Researcher: The target is a bacterial DUF4258 domain-containing protein: MYSAVLQRVRQKVRAGIYHLTQHAIEEMNHDDFFVEDLEHGIFSGKITERQKDLVTGEWKYVIIGNSTQKHKQIGVVLKEKHNVIIITVFWKVSK

The starting binder is a nanobody, numbered sequentially along its chain: QVQLVESGGGLVQAGGSLRLSCAASGFLSTSDFMAWFRRAPGKEREFVAYIDESGTIIEYTDSVKGRFTISRDHAKNTVSLQMNSLRPEDTAVYYCAKVTYRGAIETLYWGQGTRVTVSA

The predicted pose of the binder on its target:
């Protein structure tokens, strides 16, 4: 599900056509995420859900991707516009 | 406690301008979006504009594009909405909102609102 969206997002990310919000940058710094981790999560992950943005009503997509840490996955919330907008990045604990 | 306090509302003639301001205090998070919403009499609250912390990502609802400008001042922790070419349909209570994220969870905090009335 959402495979076309994921392909477009990956193409834009590969081309550097994306922006990190200040919130995403601060979450990455706080949790020791690097840009390489973010990109790896996007290229290794899948869109697990879409959410309606509480402010704009636009769709946001949640990607859950792989981590080098055995019990953790990487979560990314993003919008696809002209550029990909990375809203937040977080660790997701696998069960 | 967290607070959002709007100011700058009032009565203005159609075609006129107003500048709204919102001061945020008591928030521990430094990274967030700030937004303006409005509620016209008898209607639901609707999105007007939002801006990220850096001011790089800005969006407007279609009906205000080209007339309204959102901006923020990080030193004062305020967000402003410059409203030009006002129309009677812009009459509403305007609310400031702050948007925070925890993981994939989005939370909105609301101000009390400031009334804008645009007379024909």
């Amino acid at each position: 599900m959402y495979s076309a969206v994921l392909q477009r997002v990956r193409q834009k990310v590969r081309a550097g056509i994306y922006h990190l919000t200040q919130h995403a940058i601060e979450e990455m710094n706080h949790d020791d995420f690097f840009v390489e981790d973010l990109e790896h999560g996007i290229f290794s992950g899948k869109i697990t859900e879409r959410q309606k943005d509480l402010v704009t009503g636009e769709w946001k997509y949640v990607i859950i991707g792989n981590s080098t840490q055995k019990h953790k996955q990487i979560g990314v919330v993003l919008k696809e516009k002209h550029n990909v907008i990375i809203i937040t990045v977080f660790w997701k604990v696998s069960k | 406690q967290v607070q959002l306090v709007e100011s700058g509302g009032g009565l203005v003639q159609a075609g006129g301008s107003l500048r709204l301001s919102c001061a945020a205090s008591g928030f521990l998070s430094t990274s967030d979006f700030m937004a303006w919403f409005r509620r016209a009499p008898g209607k639901e609250r609707e999105f007007v504009a939002y801006i990220d912390e850096s001011g790089t990502i800005i969006e407007y609802t279609d009906s205000v594009k080209g007339r309204f400008t959102i901006s923020r001042d990080h030193a004062k922790n305020t967000v402003s909405l410059q409203m030009n070419s006002l129309r009677p349909e812009d009459t509403a209570v305007y609310y400031c909102a702050k948007v925070t994220y925890r993981g994939a969870i989005e939370t909105l905090y609301w101000g009390q609102g400031t009334r804008v009335t645009v007379s024909a």

Modeller: All structures and binding outcomes here are predictions from modelled interfaces, not measurements.

Researcher: What does E106V do? In the binder's CDR3, E106 forms a salt bridge with target K60, touches L54 and hydrogen-bonds to its backbone, but lies near the negatively charged D53.

Modeller: The modelled interface deteriorates, and the binder cannot be placed reliably. Valine removes the repulsion, but probably gives up too much, since its side chain can neither pair with a charge nor form hydrogen bonds.

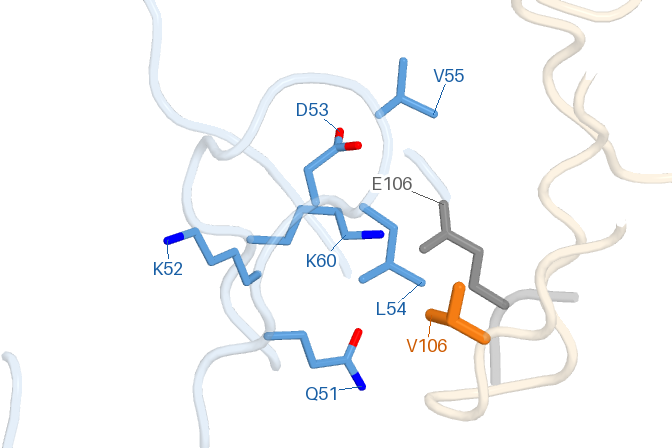
E106V, with the old side chain gray, the new one orange, and target D53, L54 and K60 blue. Each close-up shows one of several predicted models, with close polar atoms joined by dashes; the text goes by what most predictions agree on, which may be fewer bonds.

Researcher: And L108Y? That CDR3 leucine rests against target L54.

Modeller: This candidate is a poorer predicted binder. Its pose is uncertain, so contacts cannot explain why, though tyrosine may be too bulky for this hydrophobic spot.

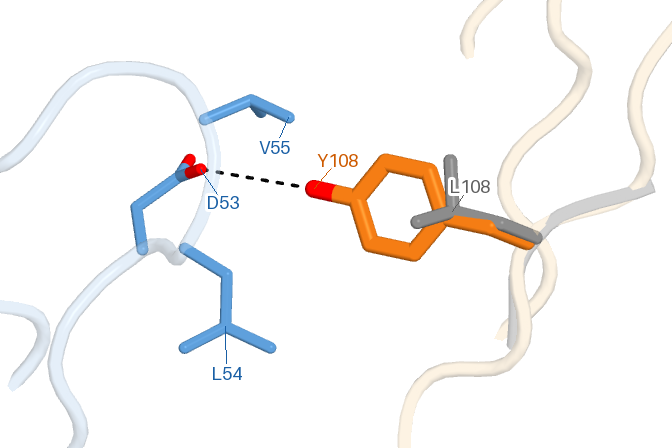
L108Y beside target D53, L54 and V55.

Researcher: In CDR1, T30 hydrogen-bonds to target E26. What about T30Y?

Modeller: Predicted binding is about the same, so the starting design remains the baseline. Tyrosine lies along the target helix at H23, E26, E27 and H30, hydrogen-bonding to H30. A broader footprint does not necessarily bring a gain.

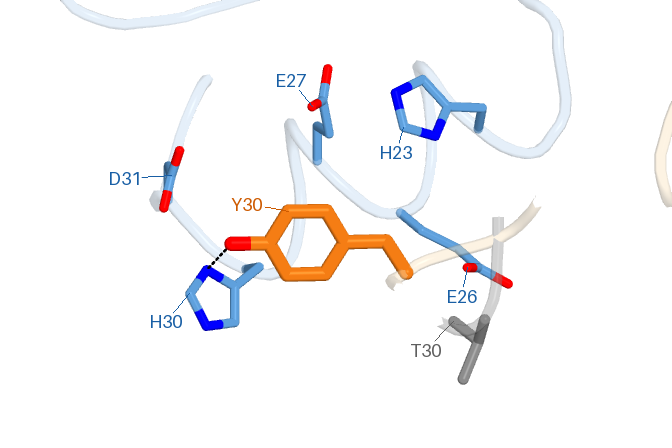
T30Y near target H23, E26, E27 and H30, with the old binder laid onto the new pose.

Researcher: G103 in CDR3 only grazes target T88 and F90. How does G103I fare?

Modeller: It is expected to be a weaker binder, and no dependable pose emerges. The loop may need glycine's backbone freedom or lack room for a branched side chain.

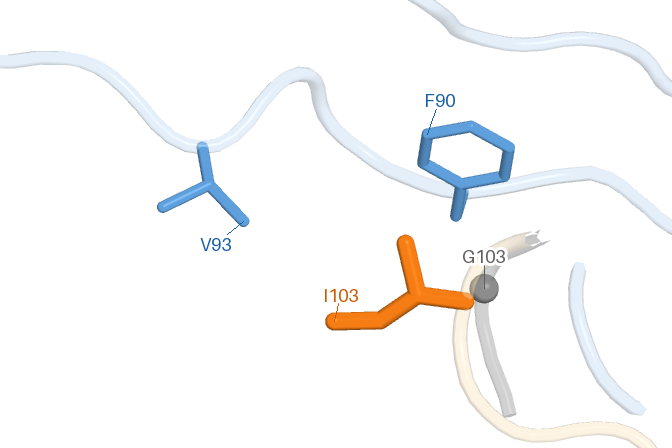
G103I near target F90 and V93.

Researcher: What about E106Q, at the binder glutamate lying by target D53, L54 and K60?

Modeller: The modelled interface improves, and this becomes the baseline. Glutamine keeps the contacts with target L54 and hydrogen-bonds to both D53 and K60, although binder Y50 loses its bond to target K79. A neutral amide has glutamate's reach and can both donate and accept hydrogen bonds, which probably suits a site holding opposite charges.

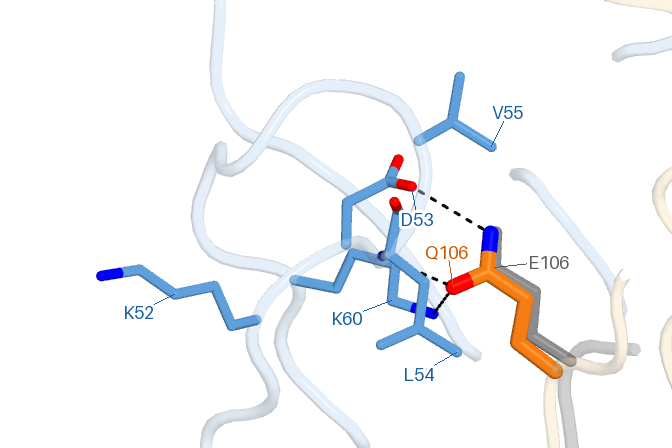
E106Q among target D53, L54 and K60.

Researcher: Binder S31 touches target H23 and E26, with a backbone hydrogen bond to H23. Does S31D matter?

Modeller: Expected binding hardly moves, and serine stays. Aspartate retains that bond and the contact with E26, plausibly because a backbone bond depends little on the side chain.

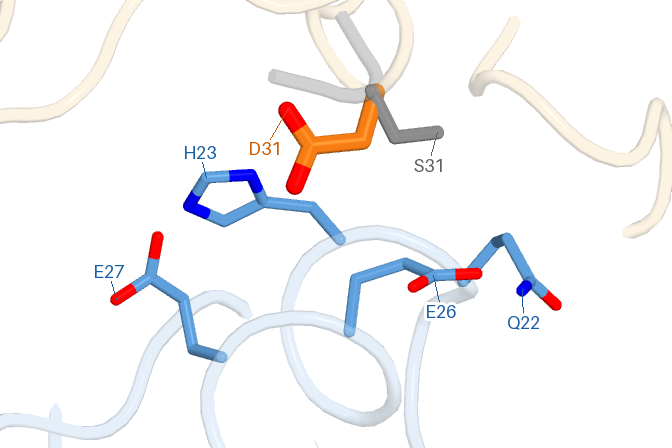
S31D beside target Q22, H23 and E26.

Researcher: Binder A104 sits against target V62 and F90 and makes a backbone hydrogen bond to Q51. What follows from A104V?

Modeller: It is a comparable predicted binder, so the mutation is not kept. Valine has the same partners, suggesting that its extra bulk is tolerated but adds little.

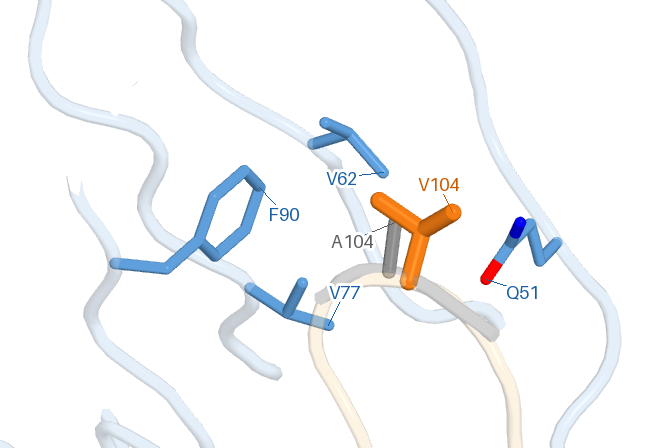
A104V with target Q51, V62 and F90.

Researcher: And Q106D? The binder's glutamine hydrogen-bonds to target D53, K60 and the L54 backbone.

Modeller: That gives a poorer predicted binder. Aspartate forms a salt bridge with K60, but puts negative charge by D53 and loses the bond to L54, probably because it is too short.

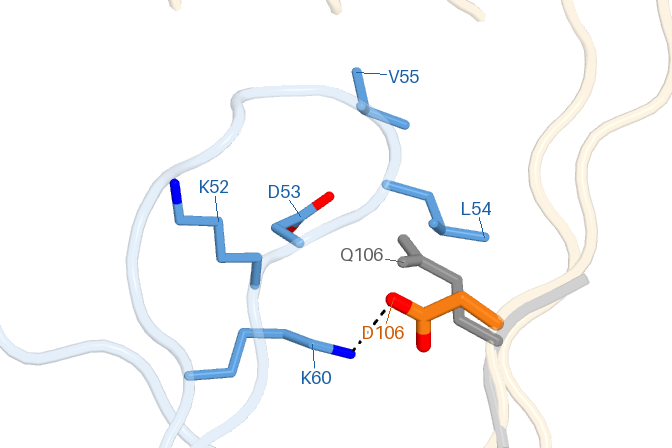
Q106D among target D53, L54 and K60.

Researcher: In CDR2, binder T56 just brushes target H19. What does T56S do?

Modeller: The modelled interface is about as good as before, and threonine stays. Serine makes no consistent target contact, so the missing methyl group apparently contributes little.

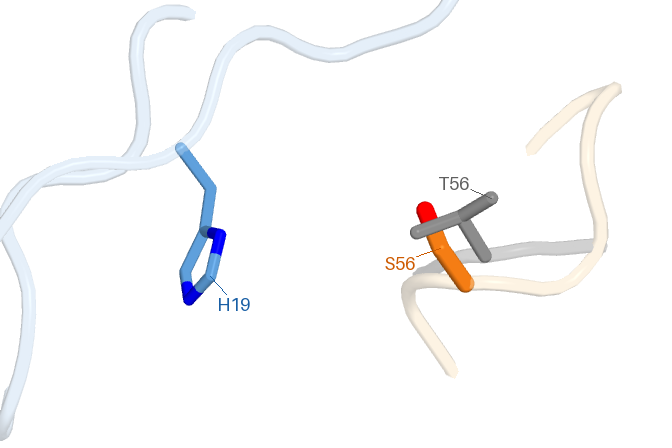
T56S near target H19.

Researcher: How about Q106Y, putting a ring where the binder's amide meets target D53, L54 and K60?

Modeller: The modelled interface deteriorates sharply, leaving no trustworthy pose. A large, rigid ring probably cannot fit there while reproducing glutamine's hydrogen bonds.

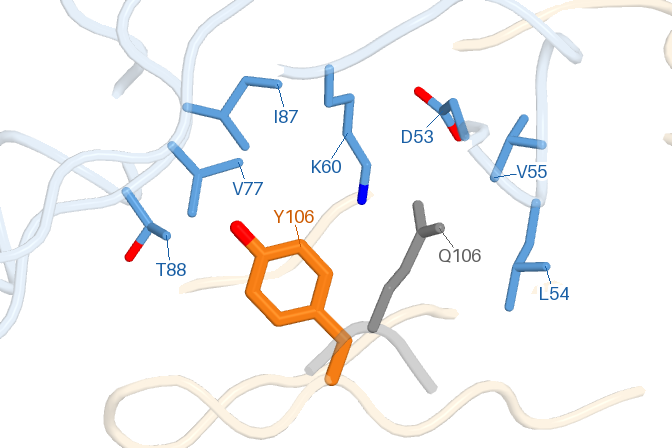
Q106Y laid onto the earlier design's pose, near target D53, L54, K60 and I87.

Researcher: V99 in CDR3 contacts target V55. What happens with V99E?

Modeller: A weaker binder is expected. Its placement is unresolved, but burying a charge against a hydrophobic valine is likely to be costly.

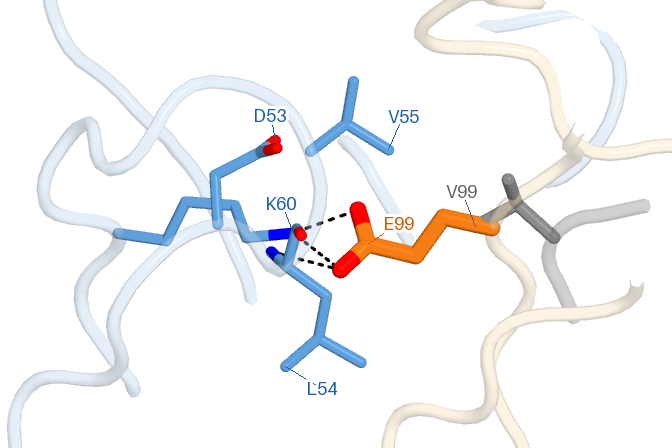
V99E near target D53, L54 and V55.

Researcher: Binder Y101 lies against target H23, I87 and T88. And Y101V?

Modeller: This candidate is a poorer predicted binder. Valine keeps those neighbours and adds a backbone hydrogen bond to H23, but binder A104 loses contact with target V62, and binder Q106 loses its bond to target K60. The ring may help seat the rest of CDR3.

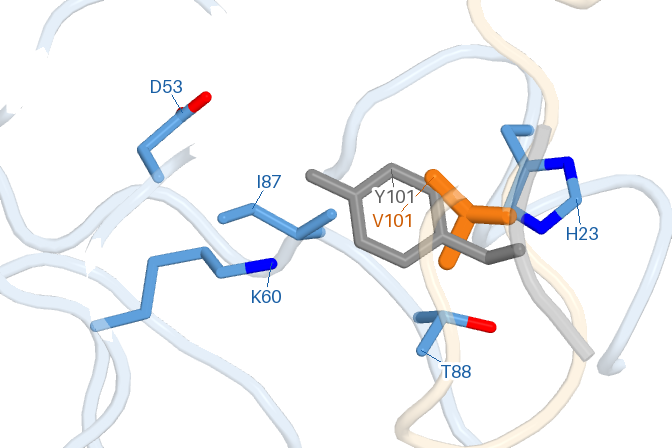
Y101V with target H23, K60, I87 and T88.

Researcher: What does Q106R do to the position that bonds with target D53, K60 and the L54 backbone?

Modeller: It is expected to be a much weaker binder, and it finds no convincing pose. Arginine could in principle pair with D53, but it is probably too long and may repel K60.

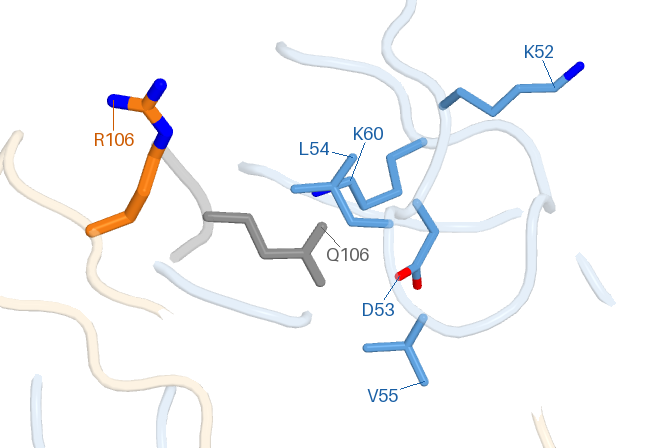
Q106R laid onto the earlier design's pose, near target D53, L54 and K60.

Researcher: In CDR2, binder E53 leans on target Q22. What about E53G?

Modeller: It is a better predicted binder, so E53G/E106Q becomes the baseline. Glycine scarcely reaches Q22, while binder E59 gains packing against target K81. Removing the glutamate may relieve crowding, or repulsion from target E26, which lies near it in some models.

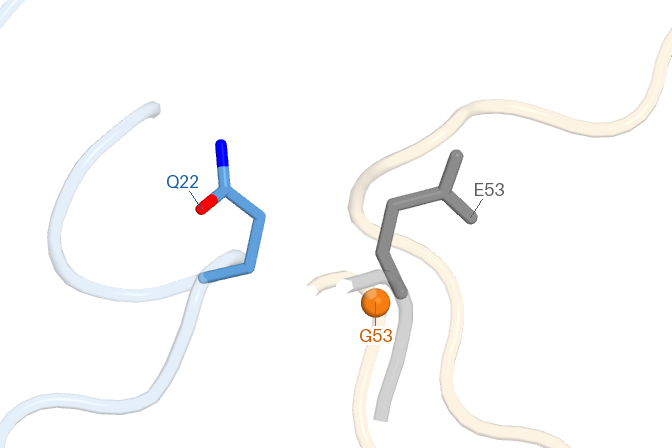
E53G beside target Q22.

Researcher: On this baseline, binder T56 has no stable target contact. How does T56S fare here?

Modeller: Predicted binding is essentially unchanged, and threonine is retained. Serine also finds no steady partner, which fits a peripheral position.

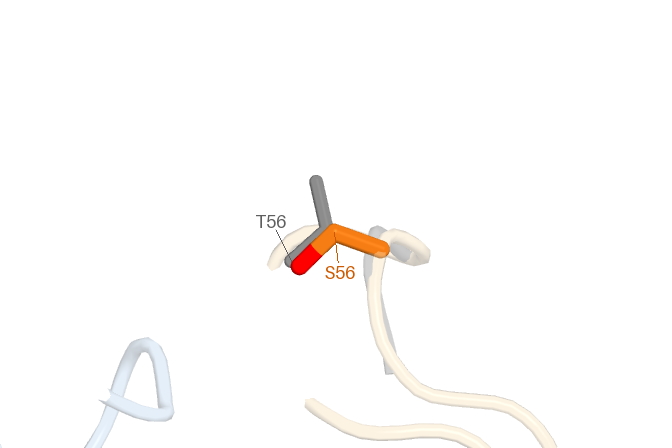
T56S, with no target residue close enough to be drawn.

Researcher: And G53Y, where the binder's glycine only skims target Q22?

Modeller: This is a far poorer predicted binder. Tyrosine presses against Q22, but binder T30 and S31 lose their hydrogen bonds to target E26. Bulk here may push CDR1 away from the helix, consistent with glycine also outranking glutamate.

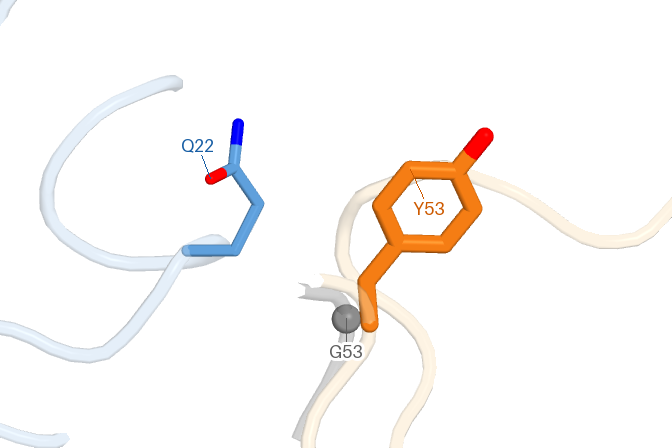
G53Y beside target Q22.

Researcher: I57 in CDR2 touches target T21. What comes of I57Y?

Modeller: The modelled interface improves greatly, and the mutation joins the baseline. Tyrosine keeps the contact with target T21, lies against I85 and hydrogen-bonds to K79. Binder T56 also gains a bond to target H19, while binder Y101 loses contact with target H23. The ring probably covers the surface better while carrying its hydroxyl within reach of the lysine.

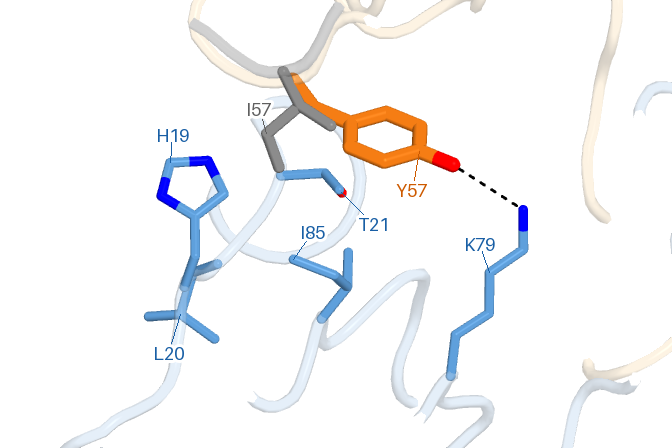
I57Y with target H19, T21, K79 and I85.

Researcher: Which candidate is best overall?

Modeller: E53G/I57Y/E106Q, a far better predicted binder than the start, with a confidently modelled interface: QVQLVESGGGLVQAGGSLRLSCAASGFLSTSDFMAWFRRAPGKEREFVAYIDGSGTYIEYTDSVKGRFTISRDHAKNTVSLQMNSLRPEDTAVYYCAKVTYRGAIQTLYWGQGTRVTVSA

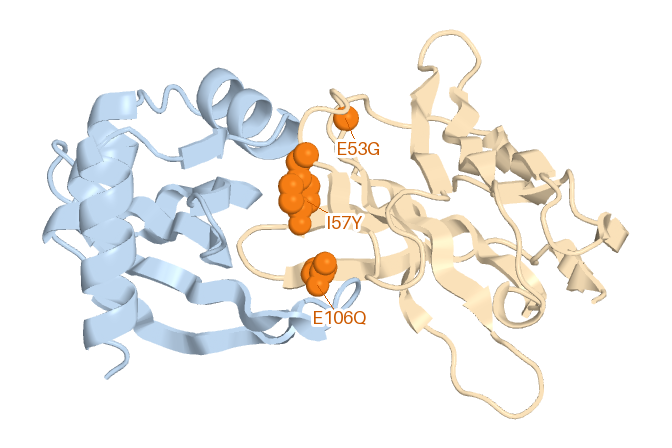
The whole final complex, target pale blue and binder pale orange, with the E53G/I57Y/E106Q side chains as orange spheres.

Researcher: What does this target want from a binder?

Modeller: The predictions favor a hydrophobic cradle for the target's L54–T56 loop, supplied by binder F37, F47, Y50, V99 and L108. Beside it, they favor glutamine at binder position 106, bonding to target D53, K60 and the L54 backbone.

On the target's strands, they favor tyrosines: binder Y57 against I85 and K79, and binder Y101 against I87 and T88. Alanine or valine at binder position 104 covers target V62 and F90, and binder E59 pairs with target K81, though that position is never varied.

Near the helix, glycine is preferred at binder position 53, with binder T30, S31 and F33 meeting the surface around target H23 and E26. Binder positions 30, 31 and 56 tolerate the mutations tried.

On the binder, the predictions argue against large side chains at 53 and 106, charge at 106, glutamate at 99, valine at 101 or 106, isoleucine at 103 and tyrosine at 108.